User: My target is the regulatory protein Spx from Mycoplasmatota: MTNNQNSQTNNIVLFITASCIGCTRVRRFFREYNIQHKEINFYKTAIEEKYFNDILSLTENGVFDIISTRSKYLQNNKVNIDELTISQLITLVNEHPSILKRPIILQYDKSGIPKRLMVGYNSTDIRVFLREVADVKAYYLDEYWFDNESSPSSRKEDE

My starting binder is this nanobody: EVQLVESGGGVVQPGGSLRLSCAASGFTSSIYSEQWYRQAAGIERELIAYILKSGDTYYADSVKGRFTISRDNSENTMYLQMNSLRAEDTGLYYCVKQFRLKGSVFDFKSVWGQGTLVTVSS

Folding the sequences together gives this model.
């Protein structure tokens, strides 16, 4: 009978560091609005393979959406990121967390499926988390989102 | 509504090959990312391969070098070529396709197939 009741409001995972201004702003926003979440300081705790896989599955450009190729480690070392397995990428990030962009906000639906990814802090964009992830099955089934087409954003003004 | 249909599963001897297909009804080339998962009895689903919008591919260690994910955007079909199959590859294989939701920059819908059974019998 019971199949998800105790985990539904805690489906957001926040990947942060202690000295990151954007991370502080996300944490403050989530606490101020009572948004339940789990925090992982990835300088202190290795990122588990499941989280890494879920993040990558929502990226547009793969690992380059979440790591900075301009980091000192990557500039000083000849690493062919394109040839690494998933485990090798995870190892690289966990051994050299300075290469990982921050904050990273990952949200799952009730069934444990990754649904939302945000990399970095933006004061406007962060407000999407004030609403539950909508069940958009009906909306989605009637219309497909096509790449390179402008969203029919009917919001004409800032409000 | 979007539905995914896997095909290509079956019984094969160790060392053999299978090619799985995943077709989407009514879909265009605007798929964001696509994955294959597998699930053996009594075990959690394992993500084994991804192909991203960019065309970049990633594999789990357990299948790297033996499995190849690909897609044909003109046919709205994703494939998993499985070579050098082993008994431990036995399981139910699911395809997943992720779409960006209309009117959202950050939200995705994941659509799952029903699964196709692969049995590697010795």
């Amino acid at each position: 009978m019971t199949n998800n009741q105790n985990s539904q409001t805690n489906n957001i995972v926040l990947f942060i560091t202690a000295s990151c201004i954007g991370c502080t702003r996300v944490r403050r926003f989530f606490r101020e609005y009572n948004i339940q979440h789990k925090e992982i300081n990835f300088y202190k705790t290795a990122i588990e393979e499941k989280y890494f896989n879920d993040i990558l599955s929502l990226t547009e450009n793969g690992v380059f959406d979440i790591i900075s190729t301009r980091s000192k480690y990557l500039q000083n070392n000849k690493v062919n990121i394109d040839e690494l397995t998933i485990s090798q990428l995870i190892t690289l990030v966990n051994e050299h967390p300075s290469i990982l962009k921050r904050p990273i906000i990952l949200q799952y639906d009730k069934s444990g499926i990754p649904k939302r990814l945000m990399v970095g802090y933006n004061s406007t964009d962060i407000r999407v988390f004030l609403r539950e992830v909508a069940d958009v099955k009906a909306y989605y089934l009637d219309e497909y989102w096509f790449d390179n087409e402008s969203s029919p954003s009917s919001r004409k003004e800032d409000e | 509504e979007v539905q995914l249909v896997e095909s290509g599963g079956g019984v094969v001897q160790p060392g053999g090959s299978l090619r799985l297909s995943c077709a989407a009804s009514g879909f265009t080339s605007s798929i964001y990312s696509e994955q294959w998962y597998r699930q053996a009895a009594g075990i959690e689903r394992e993500l084994i391969a991804y192909i991203l919008k960019s065309g970049d591919t990633y594999y789990a260690d357990s299948v790297k070098g033996r499995f190849t994910i690909s897609r044909d955007n003109s046919e709205n079909t994703m494939y998993l070529q499985m070579n050098s199959l082993r008994a431990e590859d036995t399981g139910l294989y699911y395809c997943v396709k992720q779409f960006r939701l209309k009117g959202s920059v950050f939200d995705f819908k994941s659509v799952w197939g029903q699964g196709t059974l692969v049995t590697v019998s010795s």

Where does it sit?

Reply: All structures and outcomes here are computed, with binding judged from predicted interfaces rather than measured. Numbering runs sequentially along each chain, not by an antibody scheme.

The binder's CDR1 and CDR2 cover a helix and loop carrying target N53, L56, S57 and E60, with target I86 alongside. In CDR3, F106 and F108 form backbone hydrogen bonds with a target strand at L117 and K115, while D107 makes a salt bridge with target R116. Each variant is compared with the baseline, the best design so far.

User: Would Y58I/R100F be a gain or a loss for binding?

Reply: A large predicted loss. In the baseline, CDR2's Y58 rests against target L56 and I86 and hydrogen-bonds to the backbone of target V63, while CDR3's R100 pairs with target E60. Neither replacement can supply those polar interactions, but the variant cannot be placed reliably, so the cause is uncertain.

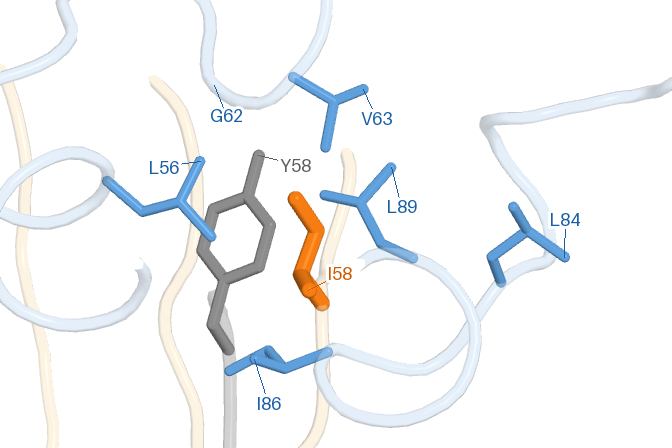
Y58I near target L56, V63 and I86, with the old side chain gray, the new one orange and target residues blue. Throughout, dashed lines are the polar contacts of just the one model drawn; some don't hold up in repeat predictions, and the text doesn't count them.

User: Is K53H/F108Y a poorer binder than the baseline?

Reply: Yes, it is predicted to be far poorer. CDR2's K53 only grazes target E60, whereas CDR3's F108 lies against target L58. An added hydroxyl may be unwelcome beside that leucine, though there is no dependable pose to check and neither change is isolated.

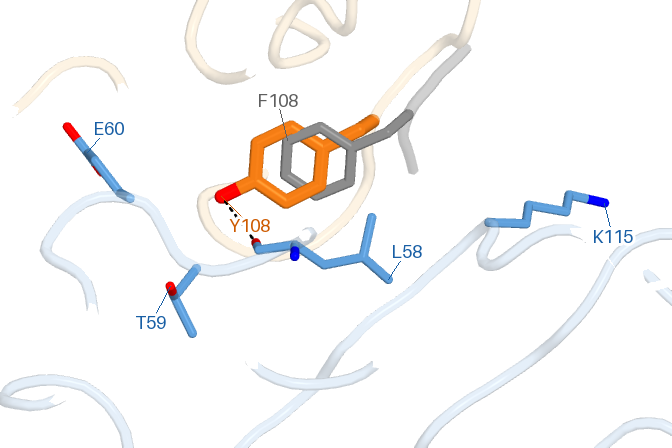
F108Y beside target L58, T59, E60 and K115.

User: Characterise the effect of Y59N on binding.

Reply: Favourable: predicted binding improves greatly, and this becomes the baseline. The CDR2 tyrosine only brushes target I86, and asparagine has no lasting target contact. The binder shifts, bringing its L52 against target L56. Its Y50 loses contact with target S57 and the backbone of N53, and its F99 leaves target Y140. The benefit may come from this repositioning, but the contacts do not explain its size.

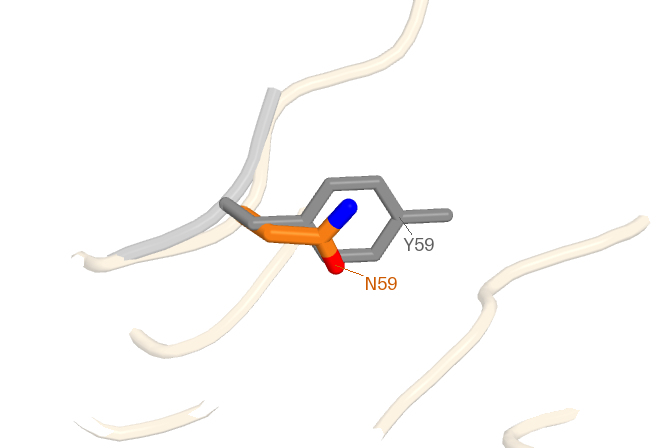
Y59N, with the old binder laid onto the new pose and no target residue close enough to draw.

User: Does L52Y/R100F/F106Y bind more tightly than the baseline?

Reply: No, far less tightly by prediction. Before the changes, binder L52 meets target L56, R100 skims target P152, and F106 nestles against target M118, D125 and V128. Extra bulk could disturb that fit, but no trustworthy pose emerges to show which change matters.

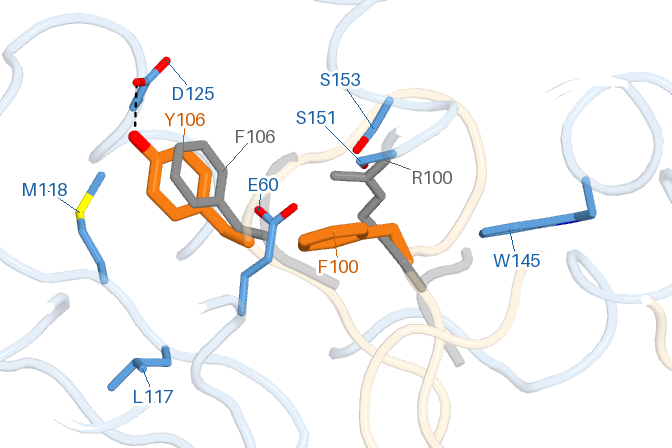
F106Y and R100F, with target E60, L117, M118 and D125.

User: Would you keep Y58R/F108Y or drop it?

Reply: Drop it; predicted binding suffers badly. Binder Y58 now hydrogen-bonds to target E49 and lies against N53 and I86, while binder F108 contacts target L58 and K115. The variant's placement is unresolved. F108Y has now appeared in two large losses, which casts suspicion on it, although each time it has a partner.

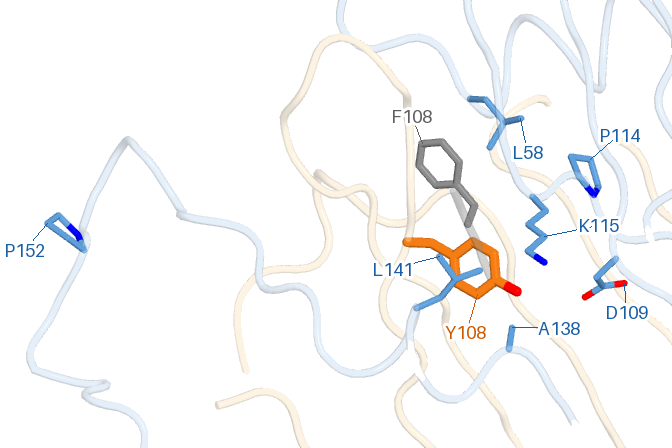
F108Y among target L58, P114, K115 and L141.

User: Would ordering Y50K/D107E give me a better binder than I have now?

Reply: No, a much worse one is expected. CDR2's Y50 hydrogen-bonds to target N53 and touches I86, and binder D107 pairs with target R116. Lysine gives up the ring, and glutamate holds the same charge farther out. Either could matter, but the new contacts cannot be modelled with confidence.

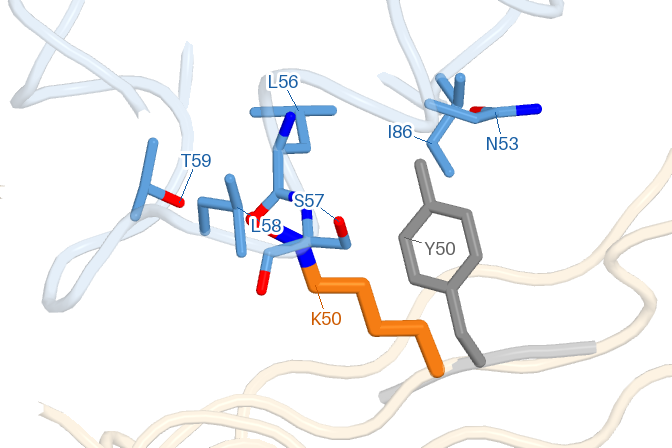
Y50K near target N53, L56, S57 and I86.

User: Is L52N/F106I/D107E a gain or a loss?

Reply: A large computed loss. Binder N52 merely grazes target T59, where leucine met target L56. Binder I106 retains the backbone bond to target L117 but loses the ring's contacts with M118, D125 and V128. Binder E107 still pairs with target R116. The pose also shifts, placing binder D61 near the like-charged target E49. Lost nonpolar packing is a plausible cause.

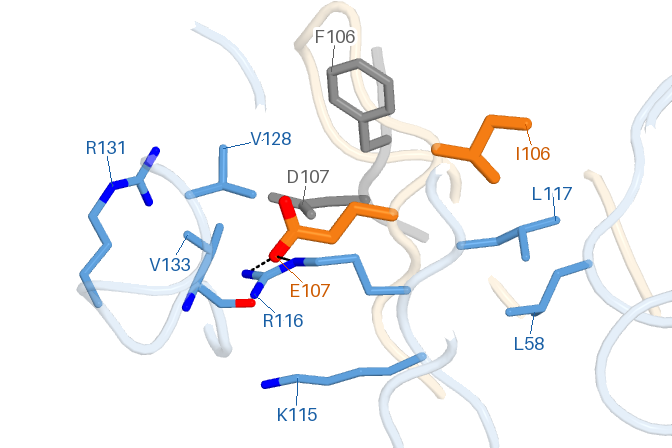
F106I and D107E beside target K115, R116, L117 and V128.

User: Is Y50K/F99Y a poorer binder than the baseline?

Reply: Yes, poorer in the prediction. In a shifted pose, binder K50 hydrogen-bonds to target S57 and the backbone of N53, but lacks tyrosine's packing against target N53 and I86. CDR3 position 99 has no persistent contact with either side chain. The new bonds may not repay the lost packing or the cost of bringing a charge into the interface.

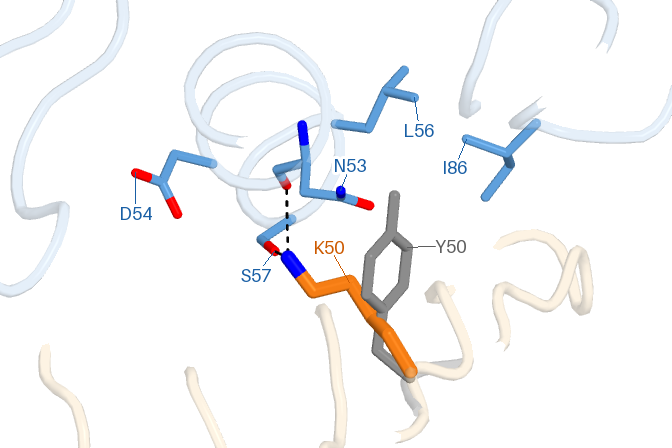
Y50K with target N53, D54, S57 and I86.

User: How would you characterise S104K?

Reply: Unfavourable: modelled binding suffers greatly. CDR3's S104 has no stable target contact, and lysine only just reaches target D125. The pose moves: binder V105 gains contact with target R116 and D125, but F106 loses target M118 and D125, and K53 loses target E60. Binder D61 also approaches the acidic target E49. A nearby opposite charge seems poor compensation for unsettling F106.

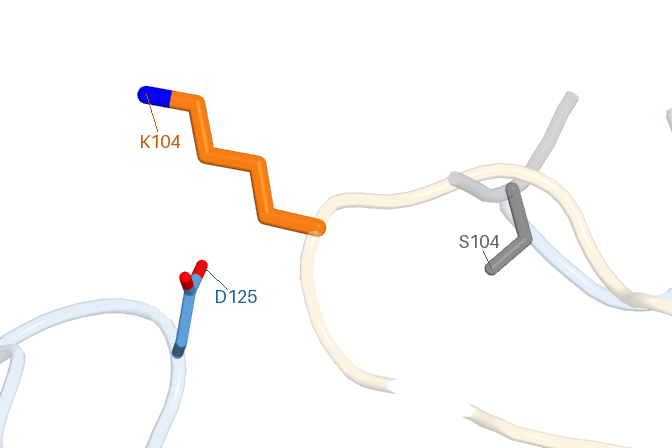
S104K near target D125, with the old binder laid onto the new pose.

User: Does Q98T/V105P bind more tightly than the baseline?

Reply: Yes, it is predicted to, and both CDR3 changes carry forward. Binder Q98 lightly touches target S57, L58, I113 and P114, and threonine brushes only S57 and L58. Proline gives up valine's contact with target P152, and the pose shifts. These contacts do not explain the gain. Proline restricts the backbone and might help shape the loop just before binder F106.

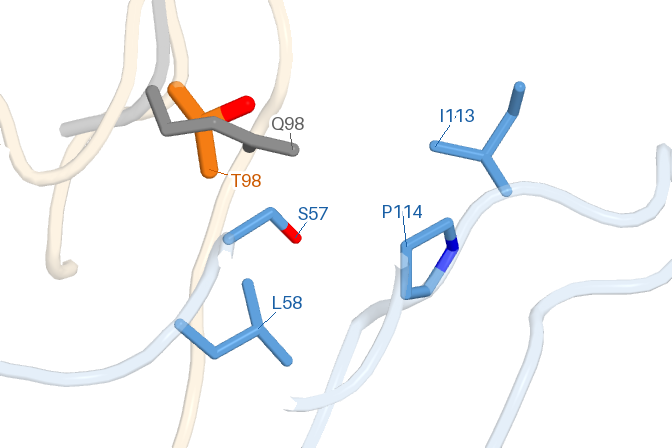
Q98T near target S57, L58, I113 and P114.

User: Should I keep or drop Y32F/S33M/F99Q?

Reply: Drop it; computed binding falls sharply. In CDR1, F32 preserves tyrosine's contacts with target T59 and E60. Binder M33 touches target L56 and S57 but loses serine's hydrogen bond to the S57 backbone, and binder Q99 loses phenylalanine's contact with target L141. As the pose shifts, binder L52 and W112 leave target L56 and I113, respectively. Methionine may be too bulky here, though it is not tested alone.

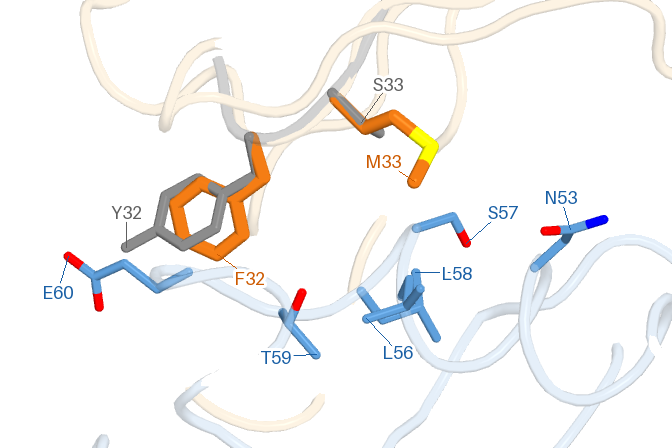
Y32F and S33M near target L56, S57, T59 and E60, with the old binder laid onto the new pose.

User: Would ordering F27V/S33G/K109T get me a better binder?

Reply: Yes, a better one by prediction, and it becomes the baseline. Binder K109 sits near the like-charged target K115. Threonine hydrogen-bonds to that lysine instead, keeping contact with target L141 but giving up a bond to the V136 backbone. Binder G33 bonds backbone to backbone with target S57, and position 27 has no steady contact either way. Binder Y32 gains a hydrogen bond to target E60, while Y58 leaves target N53. Relieved repulsion and a snug CDR1 may both contribute.

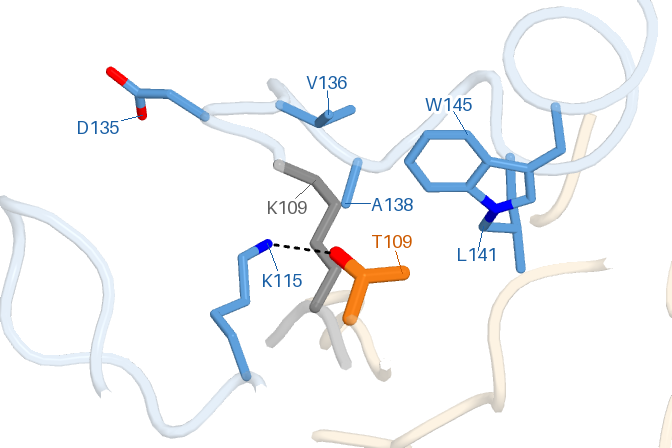
K109T beside target K115, V136 and L141.

User: Would Y50Q/R100K be a gain or a loss?

Reply: Neither, as modelled, so the baseline stays. In a shifted pose, binder Q50 keeps a hydrogen bond to target N53, adds one to its backbone, and trades contact with target I86 for S57. Binder K100 skims target E60, as arginine does. This suggests that position 50 can do without a ring if a neutral side chain still reaches target N53.

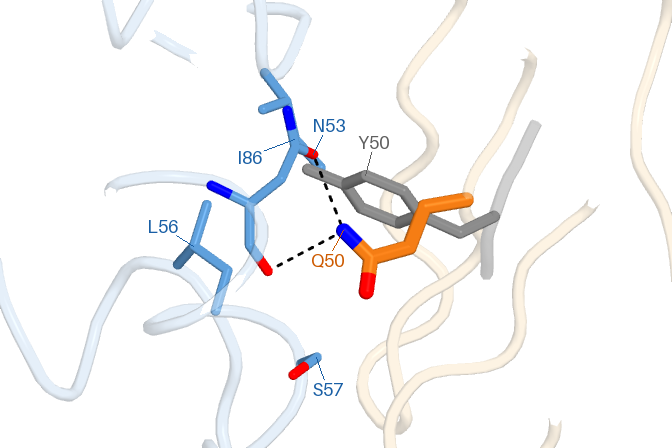
Y50Q with target N53, L56, S57 and I86.

User: Is D56V/D107V a poorer binder than the baseline?

Reply: Yes, far poorer by prediction. CDR2's D56 rests on target I86, whereas V56 only grazes target D82. Binder V107 touches target R116, M118 and V128 but cannot form aspartate's salt bridge with R116, and the binder adopts a different pose. That charge pair may help align CDR3, though either change could be responsible.

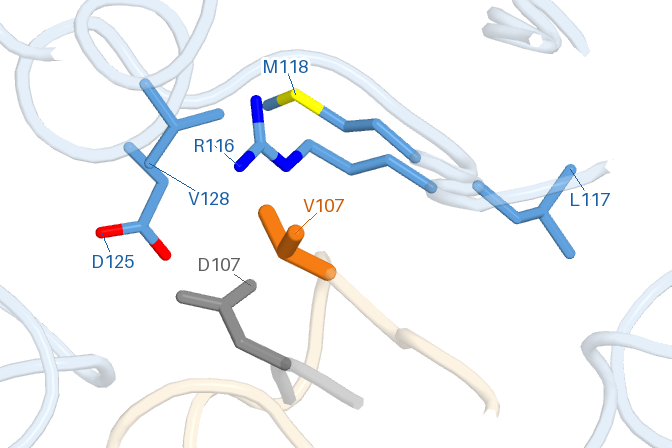
D107V near target R116, M118 and V128, with the old binder laid onto the new pose.

User: Characterise the effect of S54N/F106Y.

Reply: Neutral: predicted binding is about the same, and the baseline stands. CDR2's N54 keeps serine's contact with target N61 and adds a bond to its backbone. Binder Y106 retains target L117, M118 and D125 and gains a hydrogen bond to D125, but loses V128. The pose shifts, and binder K102 leaves target F146. Tyrosine appears tolerable at 106 in this setting, with gains and losses perhaps cancelling.

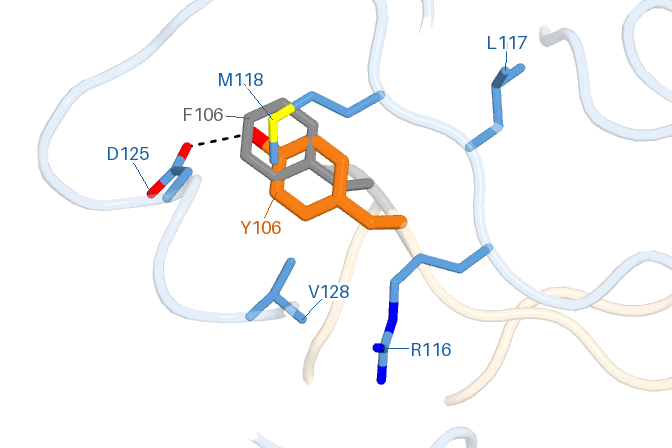
F106Y beside target L117, M118, D125 and V128.

User: Does F106L bind more tightly than the baseline?

Reply: No, it is expected to bind far less tightly. Leucine keeps the backbone bond to target L117 and still touches M118, D125 and V128. Binder K102 loses target F146, but that also happens in the neutral S54N/F106Y, so the contacts alone do not explain the drop. A broad, flat ring probably fits this surface better than a branched side chain.

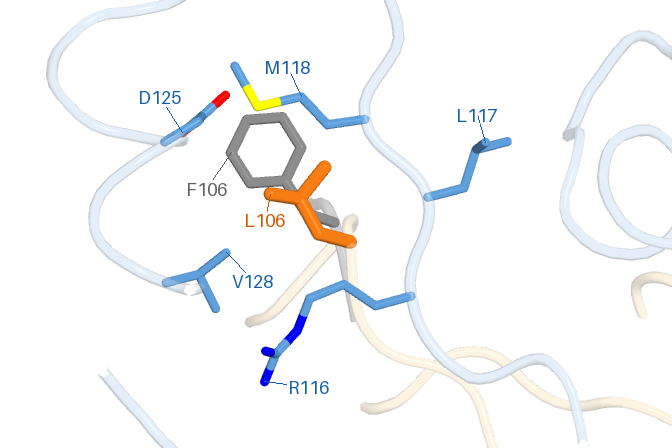
F106L beside target L117, M118, D125 and V128.

User: Would you keep G33Q/Y50N/T109R or drop it?

Reply: Drop it; predicted binding suffers heavily. Binder Q33 bonds to the backbone of target L56 and T59, replacing glycine's bond to S57. Binder N50 loses target N53 and I86 and only brushes L56. Binder R109 keeps target L141 but loses the bond to K115 and restores a positive charge. In the shifted pose, binder D61 gains bonds to target T85 and S87, but Y32 loses its bond to target E60, and L52 leaves target L56 and I86. Bulk, short reach and charge could each play a part.

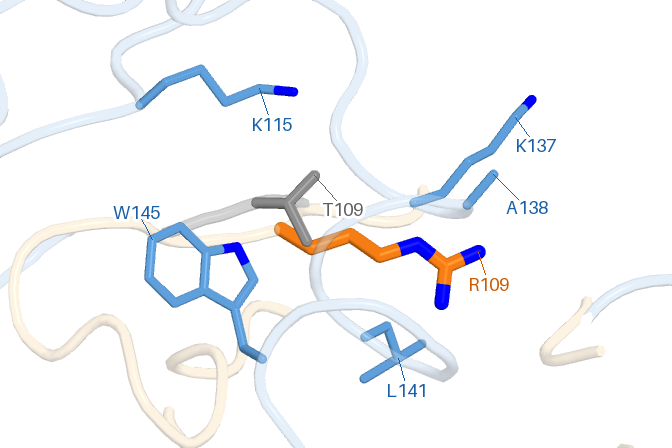
T109R near target K115, A138 and L141.

User: Which design is best overall?

Reply: The one carrying F27V/S33G/Y59N/Q98T/V105P/K109T. Its interface is confidently modelled, and it is predicted to bind far better than the start: EVQLVESGGGVVQPGGSLRLSCAASGVTSSIYGEQWYRQAAGIERELIAYILKSGDTYNADSVKGRFTISRDNSENTMYLQMNSLRAEDTGLYYCVKTFRLKGSPFDFTSVWGQGTLVTVSS

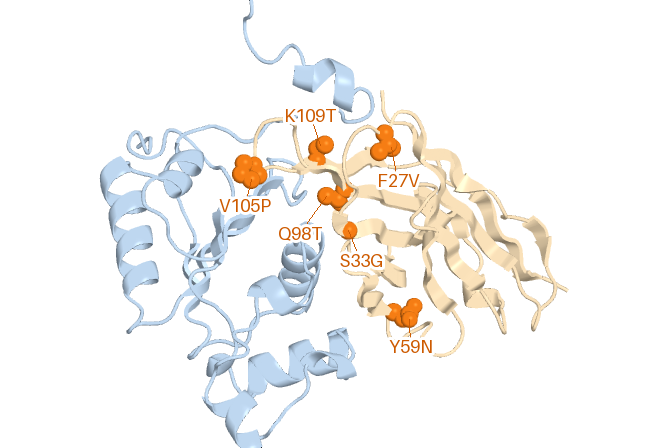
The whole final complex, with the target pale blue, the binder pale orange and side chains that differ from the start as orange spheres.

User: What does this target want from a binder?

Reply: The predictions favor a CDR3 that pairs with the target's K115 to M118 strand. That means an aromatic ring at binder 106, aspartate at 107 facing target R116, phenylalanine at 108 against target L58, and a neutral hydrogen-bonding residue such as threonine at 109.

At the helical patch, they favor a small residue at binder 33, tyrosine or glutamine at 50 to reach target N53, leucine at 52 against target L56 and I86, and tyrosine at 58 by target E49. Binder N59 and the T98/P105 pair seem to help indirectly.

They disfavor leucine at binder 106 and lysine at 104, each tested alone. With less certainty, since these changes come in groups, they also disfavor bulk at 33, lysine or asparagine at 50, replacing L52, Y58, D107 or F108, and a positive charge at 109 beside target K115.